# Substitutions in an antibody against ThiS

Target, the sulfur carrier protein ThiS from Fusobacterium: MKIILNGVEEEIEKEIILKEFIEKTSIEKNITLSGAVVLINDNLIKKDNWQDVTIKENDVVEVLVFVSGG

Starting antibody Fv (chains numbered sequentially; only antibody residues are labelled VH or VL): VH: QVQLVQSGAEVKKPGSSVKVSCKASGGTSRFATYSWVRQAPGQGLEYLGEVPTFDGETNYNKKFKGRVTITADKSTSTAYMELSSLRSEDTAVYYCAREPFVSIFAETGEQYWGQGTMVTVSS VL: DVVMTQSPLSLPVTLGQPASISCRSSQSLVDDDGDTFLNWFQQRPGQSPRRLIYKVSNRASGVPDRFSGSGSGTDFTLKISRVEAEDVGVYYCMQGSHGPPTFGQGTKLEIK

A model of the two together, with the target as the first chain:
């Protein structure tokens, strides 16, 4: 299934919990995501709620970071 | 380019309050954090606190426990810092800084600083 | 709070020569996610601070490549490969890994 991640099409195998997606993205892209802020379809999802949200087909996902600190 | 313009210098008496503004202009990003840093004459830099624009949830240096209030107004692209119960040791230049949240794929390290606001606390 | 200790506090340098500034933290700056938020700032006389380096070794946009950062854990270094007259000022390290962010006491770079 397809999603948009930071403006780029990505393929995922199935619907995935946002927290799991962020952890996988960190590993795959070899980046750390301290202090990341996530939007799904323009809705801000705070870190405490990442385990409560599922990424679905055609979701628009934006992952943003604050480079001064986490 | 983003520019930050702060309100003018202030002379205050001990026990009073000061409120400094910081207006951003020039194509500001949707999500950013405003931070406030001060510098006493001849001294180093000291962090006061910060406020992200997306939720307004402040984070303060506990050293200023209950004396500092930081806010941001998205509609005017302006941040504010208010320091109450002023003491002579609060005499300093107060800086605002604005740092955007950036894509994990395009980190630029950009950060913008205001010109500073001198606050003098004198009896 | 994390204490950031810079050395030297005063650094006279001959034009065209390298300069090196050390910064040590009282605890590891590697956070729970494995990030290290060590920043370097320059403050020229009469000016606001300017970020040079973020996340230990990344140059901020518009910063000349003669500036470089390195280090890990508790020990960090800012290097200027060839000092120019415009590099006069005070340099601060700052950690953003642990709340609140804290600065080193500053290193004053002067041309001798």
């Amino acid at each position: 299934m397809k999603i948009i991640l930071n403006g780029v099409e990505e393929e995922i195998e199935k619907e995935i919990i946002l927290k799991e997606f962020i952890e996988k993205t960190s590993i795959e892209k070899n980046i750390t995501l301290s202090g990341a802020v996530v939007l799904i379809n323009d809705n801000l999802i705070k870190k405490d709620n990442w385990q409560d949200v599922t990424i679905k087909e055609n979701d628009v996902v934006e992952v943003l970071v604050f480079v001064s600190g986490g | 380019q983003v520019q930050l313009v702060q309100s003018g210098a202030e002379v205050k008496k001990p026990g009073s309050s000061v409120k400094v503004s910081c207006k951003a202009s020039g194509g500001t990003s949707r999500f950013a954090t405003y931070s406030w840093v001060r510098q006493a004459p001849g001294q180093g830099l000291e962090y006061l606190g910060e406020v992200p624009t997306f939720d307004g949830e402040t984070n303060y240096n506990k050293k200023f426990k209950g004396r500092v209030t930081i806010t941001a107004d998205k509609s005017t692209s302006t941040a504010y810092m208010e320091l109450s119960s002023l003491r002579s040791e609060d005499t300093a230049v107060y800086y605002c800084a604005r740092e955007p949240f950036v894509s994990i794929f395009a980190e630029t390290g950009e950060q913008y600083w205001g010109q500073g606001t001198m606050v003098t606390v004198s009896s | 709070d994390v204490v950031m200790t810079q050395s030297p506090l005063s650094l006279p340098v001959t034009l065209g020569q390298p300069a090196s500034i050390s910064c040590r933290s009282s605890q590891s700056l590697v956070d729970d996610d494995g990030d290290t938020f060590l920043n370097w700032f320059q403050q020229r006389p009469g000016q606001s601070p300017r970020r040079l380096i973020y996340k230990v070794s990344n140059r901020a946009s518009g910063v000349p490549d003669r500036f470089s950062g390195s280090g890990s854990g508790t020990d960090f270094t800012l290097k200027i490969s060839r000092v120019e007259a415009e590099d006069v000022g005070v340099y601060y390290c700052m950690q953003g890994s642990h709340g609140p962010p804290t600065f080193g006491q500053g290193t004053k770079l002067e041309i001798k």

All structures and effects on binding described here come from computational prediction, not from measurement.

## Candidate 1

Q: VH Glu99 hydrogen-bonds to target Val67 and Ser68, VH Val102 pairs backbones with Val65, and VL Phe37 lies against Ser34 and the Val67–Gly70 tail. What does VH Glu99His + VH Val102Ile + VL Phe37His do?

A: Predicted binding is sharply reduced, and no reliable pose emerges. The histidines may disrupt the hold on the tail.

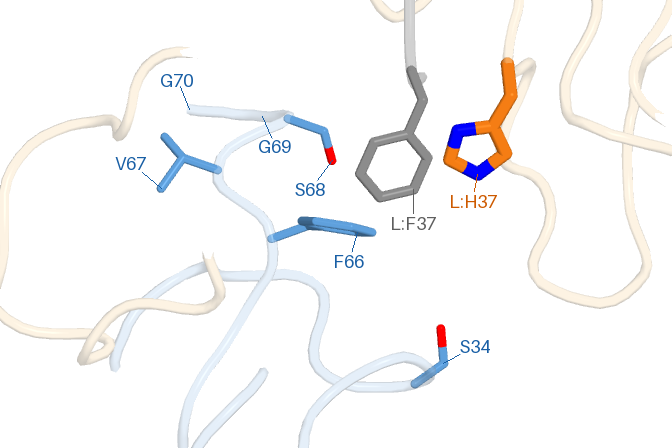
VL Phe37His (old side chain gray, new orange) beside target Ser34 and Phe66–Gly70 (blue). Throughout, dashed lines are the polar contacts of just the one model drawn; only those that persist from model to model count as bonds in the text.

## Candidate 2

Q: VH Arg30 and VH Asp55 form salt bridges with Asp42 and Lys46 respectively, while VL Tyr54 touches Val67. How does VH Arg30Lys + VH Asp55Ala + VL Tyr54Arg fare?

A: It underperforms badly in silico, with no dependable placement. Deleting a salt bridge and putting charge beside nonpolar Val67 could both contribute.

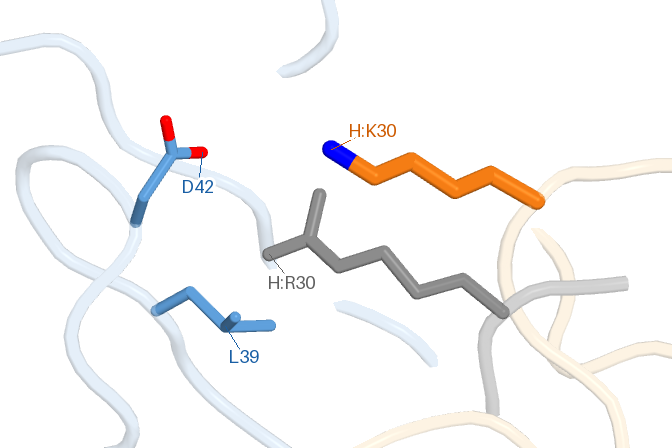
VH Arg30Lys near target Leu39 and Asp42.

## Candidate 3

Q: VH Glu57 pairs with Lys46, VH Gln111 grazes Ser68, and VL Asp35 hydrogen-bonds to Thr32 and Ser34. What follows from VH Glu57Asp + VH Gln111Met + VL Asp35Glu?

A: Predicted binding is essentially unchanged, and the parent sequence stays. Some Ser34 hydrogen bonds disappear, but the acids still reach Lys46 and Thr32, suggesting tolerance for length when charge is preserved.

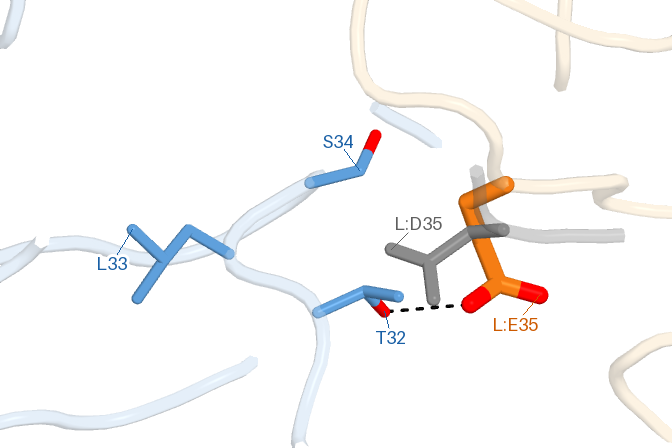
VL Asp35Glu beside target Thr32–Ser34.

## Candidate 4

Q: VL Phe37 covers the tail, VL Asn39 bonds to Ser68's backbone, and VL Gly96 pairs backbones with Gly70. What about VL Phe37Gln + VL Asn39Tyr + VL Gly96His?

A: Computed binding goes down. All three newcomers contact Gly69, which apparently cannot replace the broad aromatic packing and original backbone bonds.

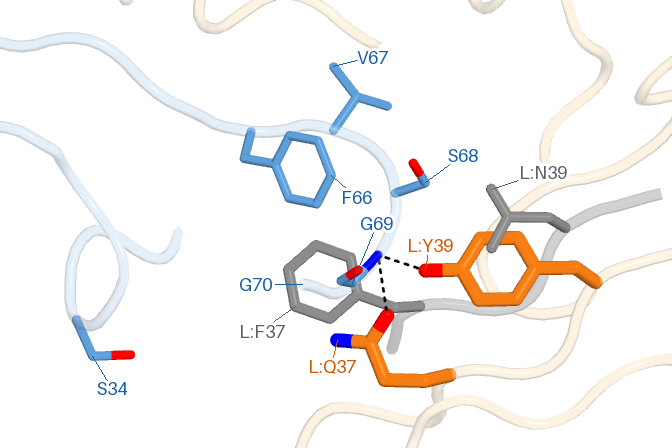
VL Phe37Gln + VL Asn39Tyr with target Ser34 and Phe66–Gly70.

## Candidate 5

Q: VH Glu50 brushes Phe66, VH Glu99 holds Phe66–Ser68, and VH Phe101 rests on Val37 and Leu64–Phe66. How does VH Glu50Arg + VH Glu99Asn + VH Phe101His compare?

A: The calculation disfavors it. VH Arg50 reaches Gly70, but VH Asn99 lacks the backbone bonds and VH His101 misses Leu64. A smaller, more polar ring probably suits this hydrophobic patch less well.

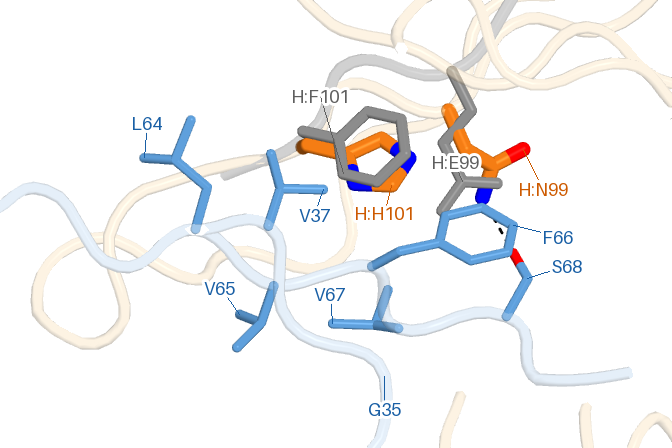
VH Phe101His + VH Glu99Asn near target Val37 and Leu64–Ser68.

## Candidate 6

Q: VH Phe105 sits against Leu5, Asn6 and Lys29, and VL Gly96 bonds to Gly70. What happens with VH Phe105Leu + VL Gly96Asp?

A: The pair is predicted to diminish binding. VH Leu105 finds no lasting contact, perhaps lacking the ring's reach, while VL Asp96 engages Gly69 instead of Gly70.

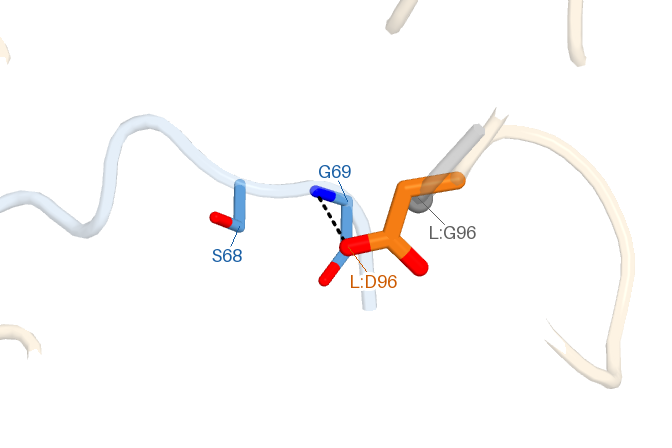
VL Gly96Asp beside target Ser68 and Gly69.

## Candidate 7

Q: VH Phe31 touches Leu39 and Leu64, and VH Phe101 covers Val37 and Leu64–Phe66. What is the effect of VH Phe31Val + VH Phe101Tyr?

A: Predicted binding is improved, and this becomes the parent sequence. VH Tyr101 preserves the ring's contacts, and VH Val31 keeps Leu64. VH Glu99 loses its Val67 bond, so the contacts do not explain the gain.

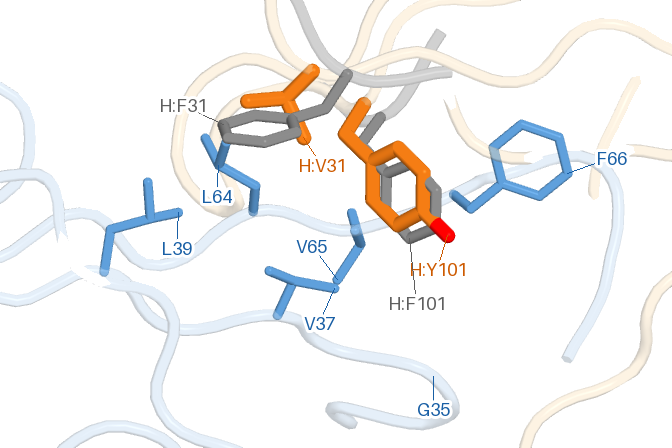
VH Phe101Tyr + VH Phe31Val with target Val37, Leu39 and Leu64–Phe66.

## Candidate 8

Q: VL Asn39 and VL Gly96 bond to the backbone at Ser68 and Gly70 respectively. How does VL Asn39Val + VL Gly96Gln perform?

A: Computed binding falls steeply. VL Val39 hardly reaches Ser68, and VL Gln96 leans on Gly69. Valine's side chain cannot hydrogen-bond, and losing both backbone links likely loosens the tail.

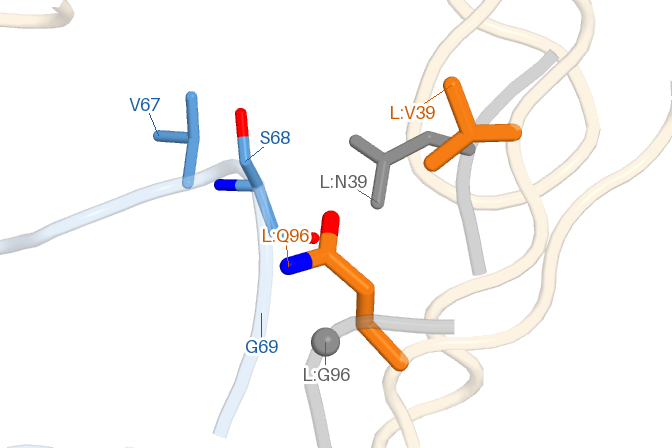
VL Gly96Gln + VL Asn39Val beside target Val67–Gly69.

## Candidate 9

Q: VH Glu99 bonds to Ser68, VH Ser103 bonds to Asn6, and VH Glu107 lies against Val65 and Val67. What comes of VH Glu99His + VH Ser103Tyr + VH Glu107Met?

A: It is strongly disfavored by the calculation, and its pose is uncertain. Rings may fit poorly where slimmer polar groups made hydrogen bonds.

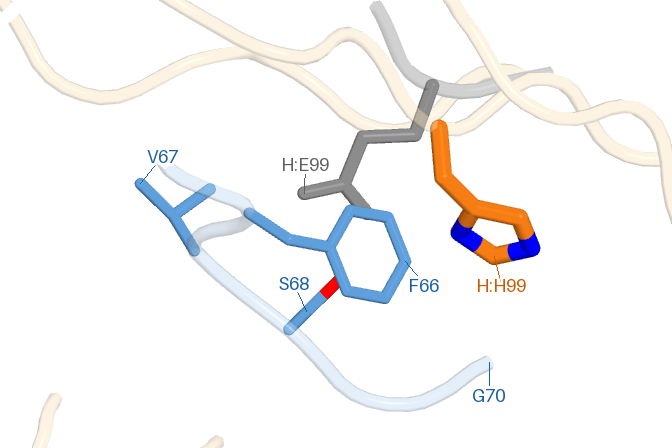
VH Glu99His near target Phe66–Ser68 and Gly70.

## Candidate 10

Q: VH Thr108 has no stable contact, VH Gln111 skims Ser68, and VL Asn39 bonds to that serine's backbone. What about VH Thr108Val + VH Gln111Arg + VL Asn39Arg?

A: Predicted binding is greatly reduced, without a trustworthy pose. Two long, positive side chains near Ser68 might crowd the tail and repel each other.

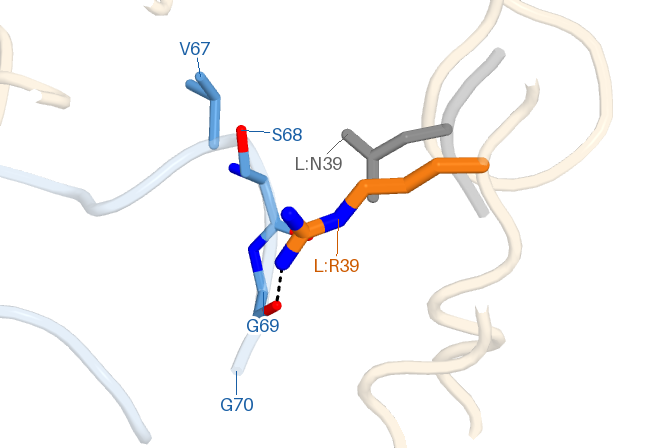
VL Asn39Arg beside target Val67–Gly70.

## Candidate 11

Q: VH Glu99 holds Phe66 and Ser68, VH Pro100 brushes Val65 and Phe66, and VH Ile104 nestles among Ile31, Leu33, Val63 and Val65. How does VH Glu99Tyr + VH Pro100Val + VH Ile104Tyr fare?

A: It falls far below the parent sequence in silico and cannot be placed reliably. Bulky tyrosines and the loss of proline's rigidity could distort CDR-H3.

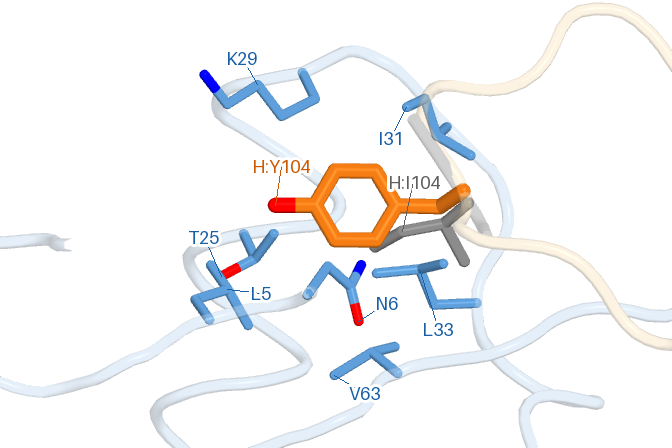
VH Ile104Tyr near target Ile31, Leu33 and Val63.

## Candidate 12

Q: VH Glu99 bonds to Ser68, VH Ser103 bonds to Asn6, and VL Phe37 supports the tail. What does VH Glu99Asn + VH Ser103Leu + VL Phe37Met do?

A: It is predicted to diminish binding severely, leaving the contacts unresolved. Removing both the acid and the flat ring around the tail is a plausible cause.

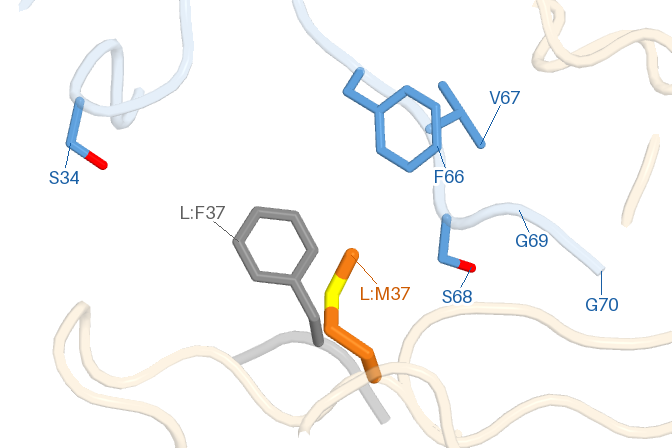
VL Phe37Met with target Ser34 and Phe66–Gly70.

## Candidate 13

Q: VH Thr33 touches Phe66, VL Asp33 meets Ser34 and Lys47, and VL Ser97 has no persistent partner. What follows from VH Thr33Val + VL Asp33Glu + VL Ser97Thr?

A: It outperforms the parent sequence in silico and replaces it. VL Glu33 keeps the Lys47 salt bridge and reaches target Leu33, while VL Thr97 remains unengaged. VH Val33 still meets Phe66, whose ring may prefer a methyl to threonine's hydroxyl, though no substitution is isolated.

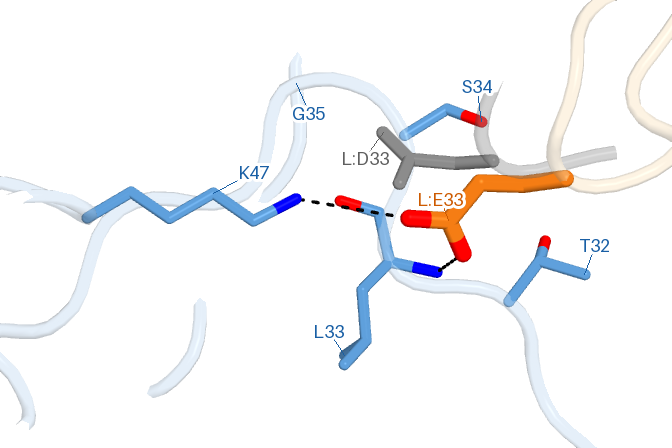
VL Asp33Glu near target Thr32–Gly35 and Lys47.

## Candidate 14

Q: VH Glu99 bonds to Ser68, VH Tyr101 covers Val37 and Leu64–Phe66, and VL Asp35 bonds to Thr32 and Ser34. How does VH Glu99Asp + VH Tyr101His + VL Asp35Ile compare?

A: Computed binding drops sharply. VH His101 keeps the same neighbors, but the shorter VH Asp99 misses Ser68's backbone, and VL Ile35 merely rests on Thr32. Lost hydrogen bonds probably contribute.

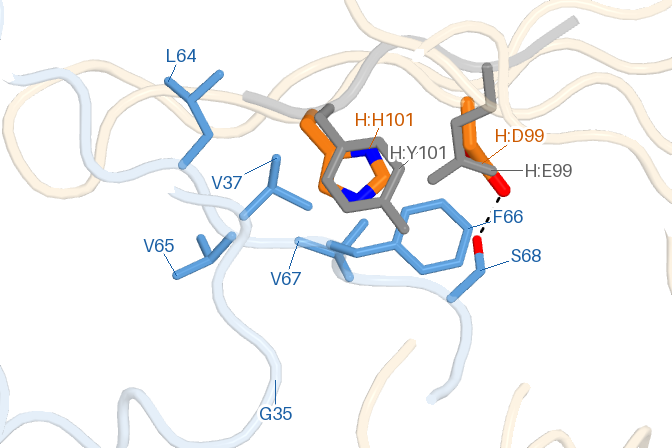
VH Tyr101His + VH Glu99Asp beside target Val37 and Leu64–Ser68.

## Candidate 15

Q: VH Ser103 bonds to Asn6, VH Ile104 touches Ile31, Val63 and Val65, and VH Glu107 lies on Val65 and Val67. What happens with VH Ser103Asn + VH Ile104Ala + VH Glu107Gln?

A: The set is predicted to boost binding and is carried forward. VH Asn103 adds packing against Asn6, VH Ala104 gives up Ile31 but retains its backbone bond with Val63, and VH Phe105 now reaches Val63. VH Gln107 keeps its two valines, which may prefer an uncharged neighbor.

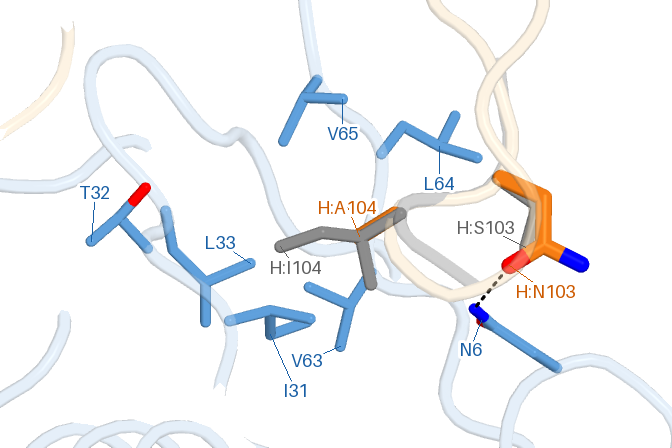
VH Ile104Ala + VH Ser103Asn near target Asn6, Ile31 and Val63–Val65.

## Candidate 16

Q: VH Asp55 pairs with Lys46, VH Tyr101 covers Val37 and Leu64–Phe66, and VL Glu33 pairs with Lys47. What about VH Asp55Phe + VH Tyr101Ile + VL Glu33Asp?

A: It underperforms in silico. VH Phe55 lies against Leu44 and Lys46, VH Ile101 keeps the hydrophobic patch, and VL Asp33 meets Thr32 and Ser34. Salt bridges to both lysines vanish, which may account for the decline.

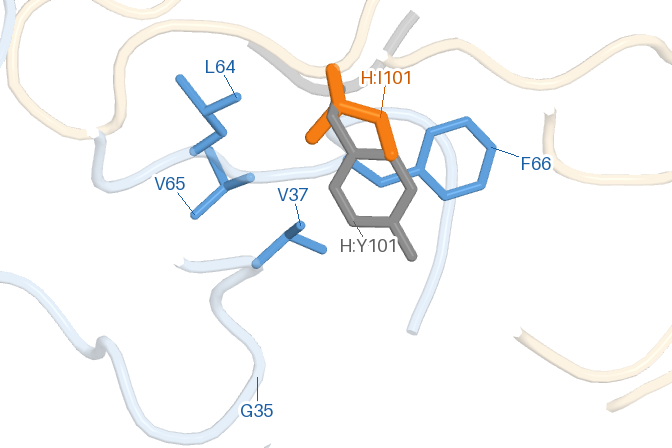
VH Tyr101Ile with target Val37 and Leu64–Phe66.

## Candidate 17

Q: VH Val102 pairs backbones with Val65, and the framework residue VL Tyr54 touches Val67. How does VH Val102Trp + VL Tyr54Gly fare?

A: The calculation strongly disfavors it. VH Trp102 retains the backbone bond, but VL Gly54 scarcely meets Val67, and VH Gln107 loses both valines. The lost packing seems to outweigh new contacts elsewhere with Val67 and Ser68.

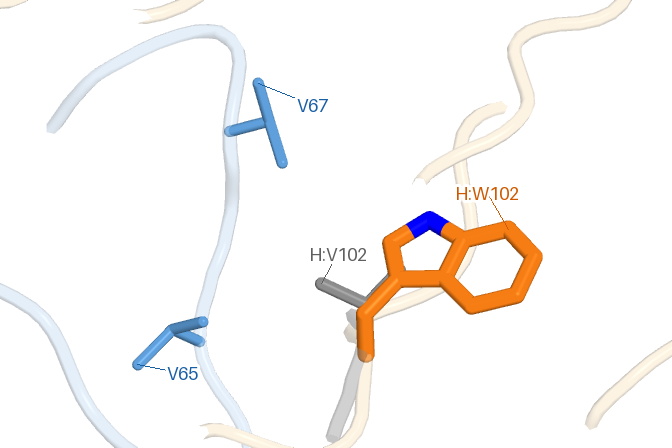
VH Val102Trp beside target Val65 and Val67.

## What ThiS wants from a binder

Candidate 15 is the best overall, with predicted binding far above the start. It carries VH Phe31Val + VH Thr33Val + VH Phe101Tyr + VH Ser103Asn + VH Ile104Ala + VH Glu107Gln + VL Asp33Glu + VL Ser97Thr.

Its sequence: VH: QVQLVQSGAEVKKPGSSVKVSCKASGGTSRVAVYSWVRQAPGQGLEYLGEVPTFDGETNYNKKFKGRVTITADKSTSTAYMELSSLRSEDTAVYYCAREPYVNAFAQTGEQYWGQGTMVTVSS VL: DVVMTQSPLSLPVTLGQPASISCRSSQSLVDDEGDTFLNWFQQRPGQSPRRLIYKVSNRASGVPDRFSGSGSGTDFTLKISRVEAEDVGVYYCMQGTHGPPTFGQGTKLEIK

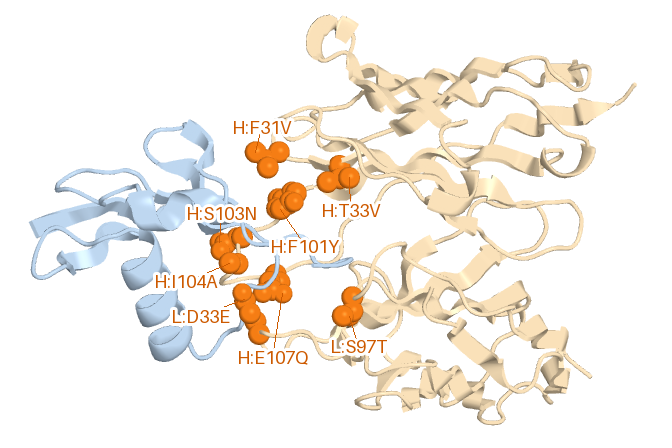
The final complex, with ThiS pale blue, the antibody pale orange and substituted side chains as orange spheres.

The predictions favor a CDR-H3 that pairs backbones with Val65 and Val63 through VH positions 102 and 104, where alanine suffices at the latter. Around it they favor aromatic rings at VH 101 and 105, valines at VH 31 and 33, and neutral amides at VH 103 and 107. Acids at VH 55, VH 57 and VL 33 complement Lys46 and Lys47, while VL Asp35 serves Thr32 and Ser34.

The modelled tail is held by VH Glu99, VL Phe37, VL Asn39, VL Tyr54 and VL Gly96. Every candidate altering one of these loses predicted binding, although always alongside other substitutions. The calculations therefore argue against crowding the tail, stripping its aromatic support or removing its backbone hydrogen bonds.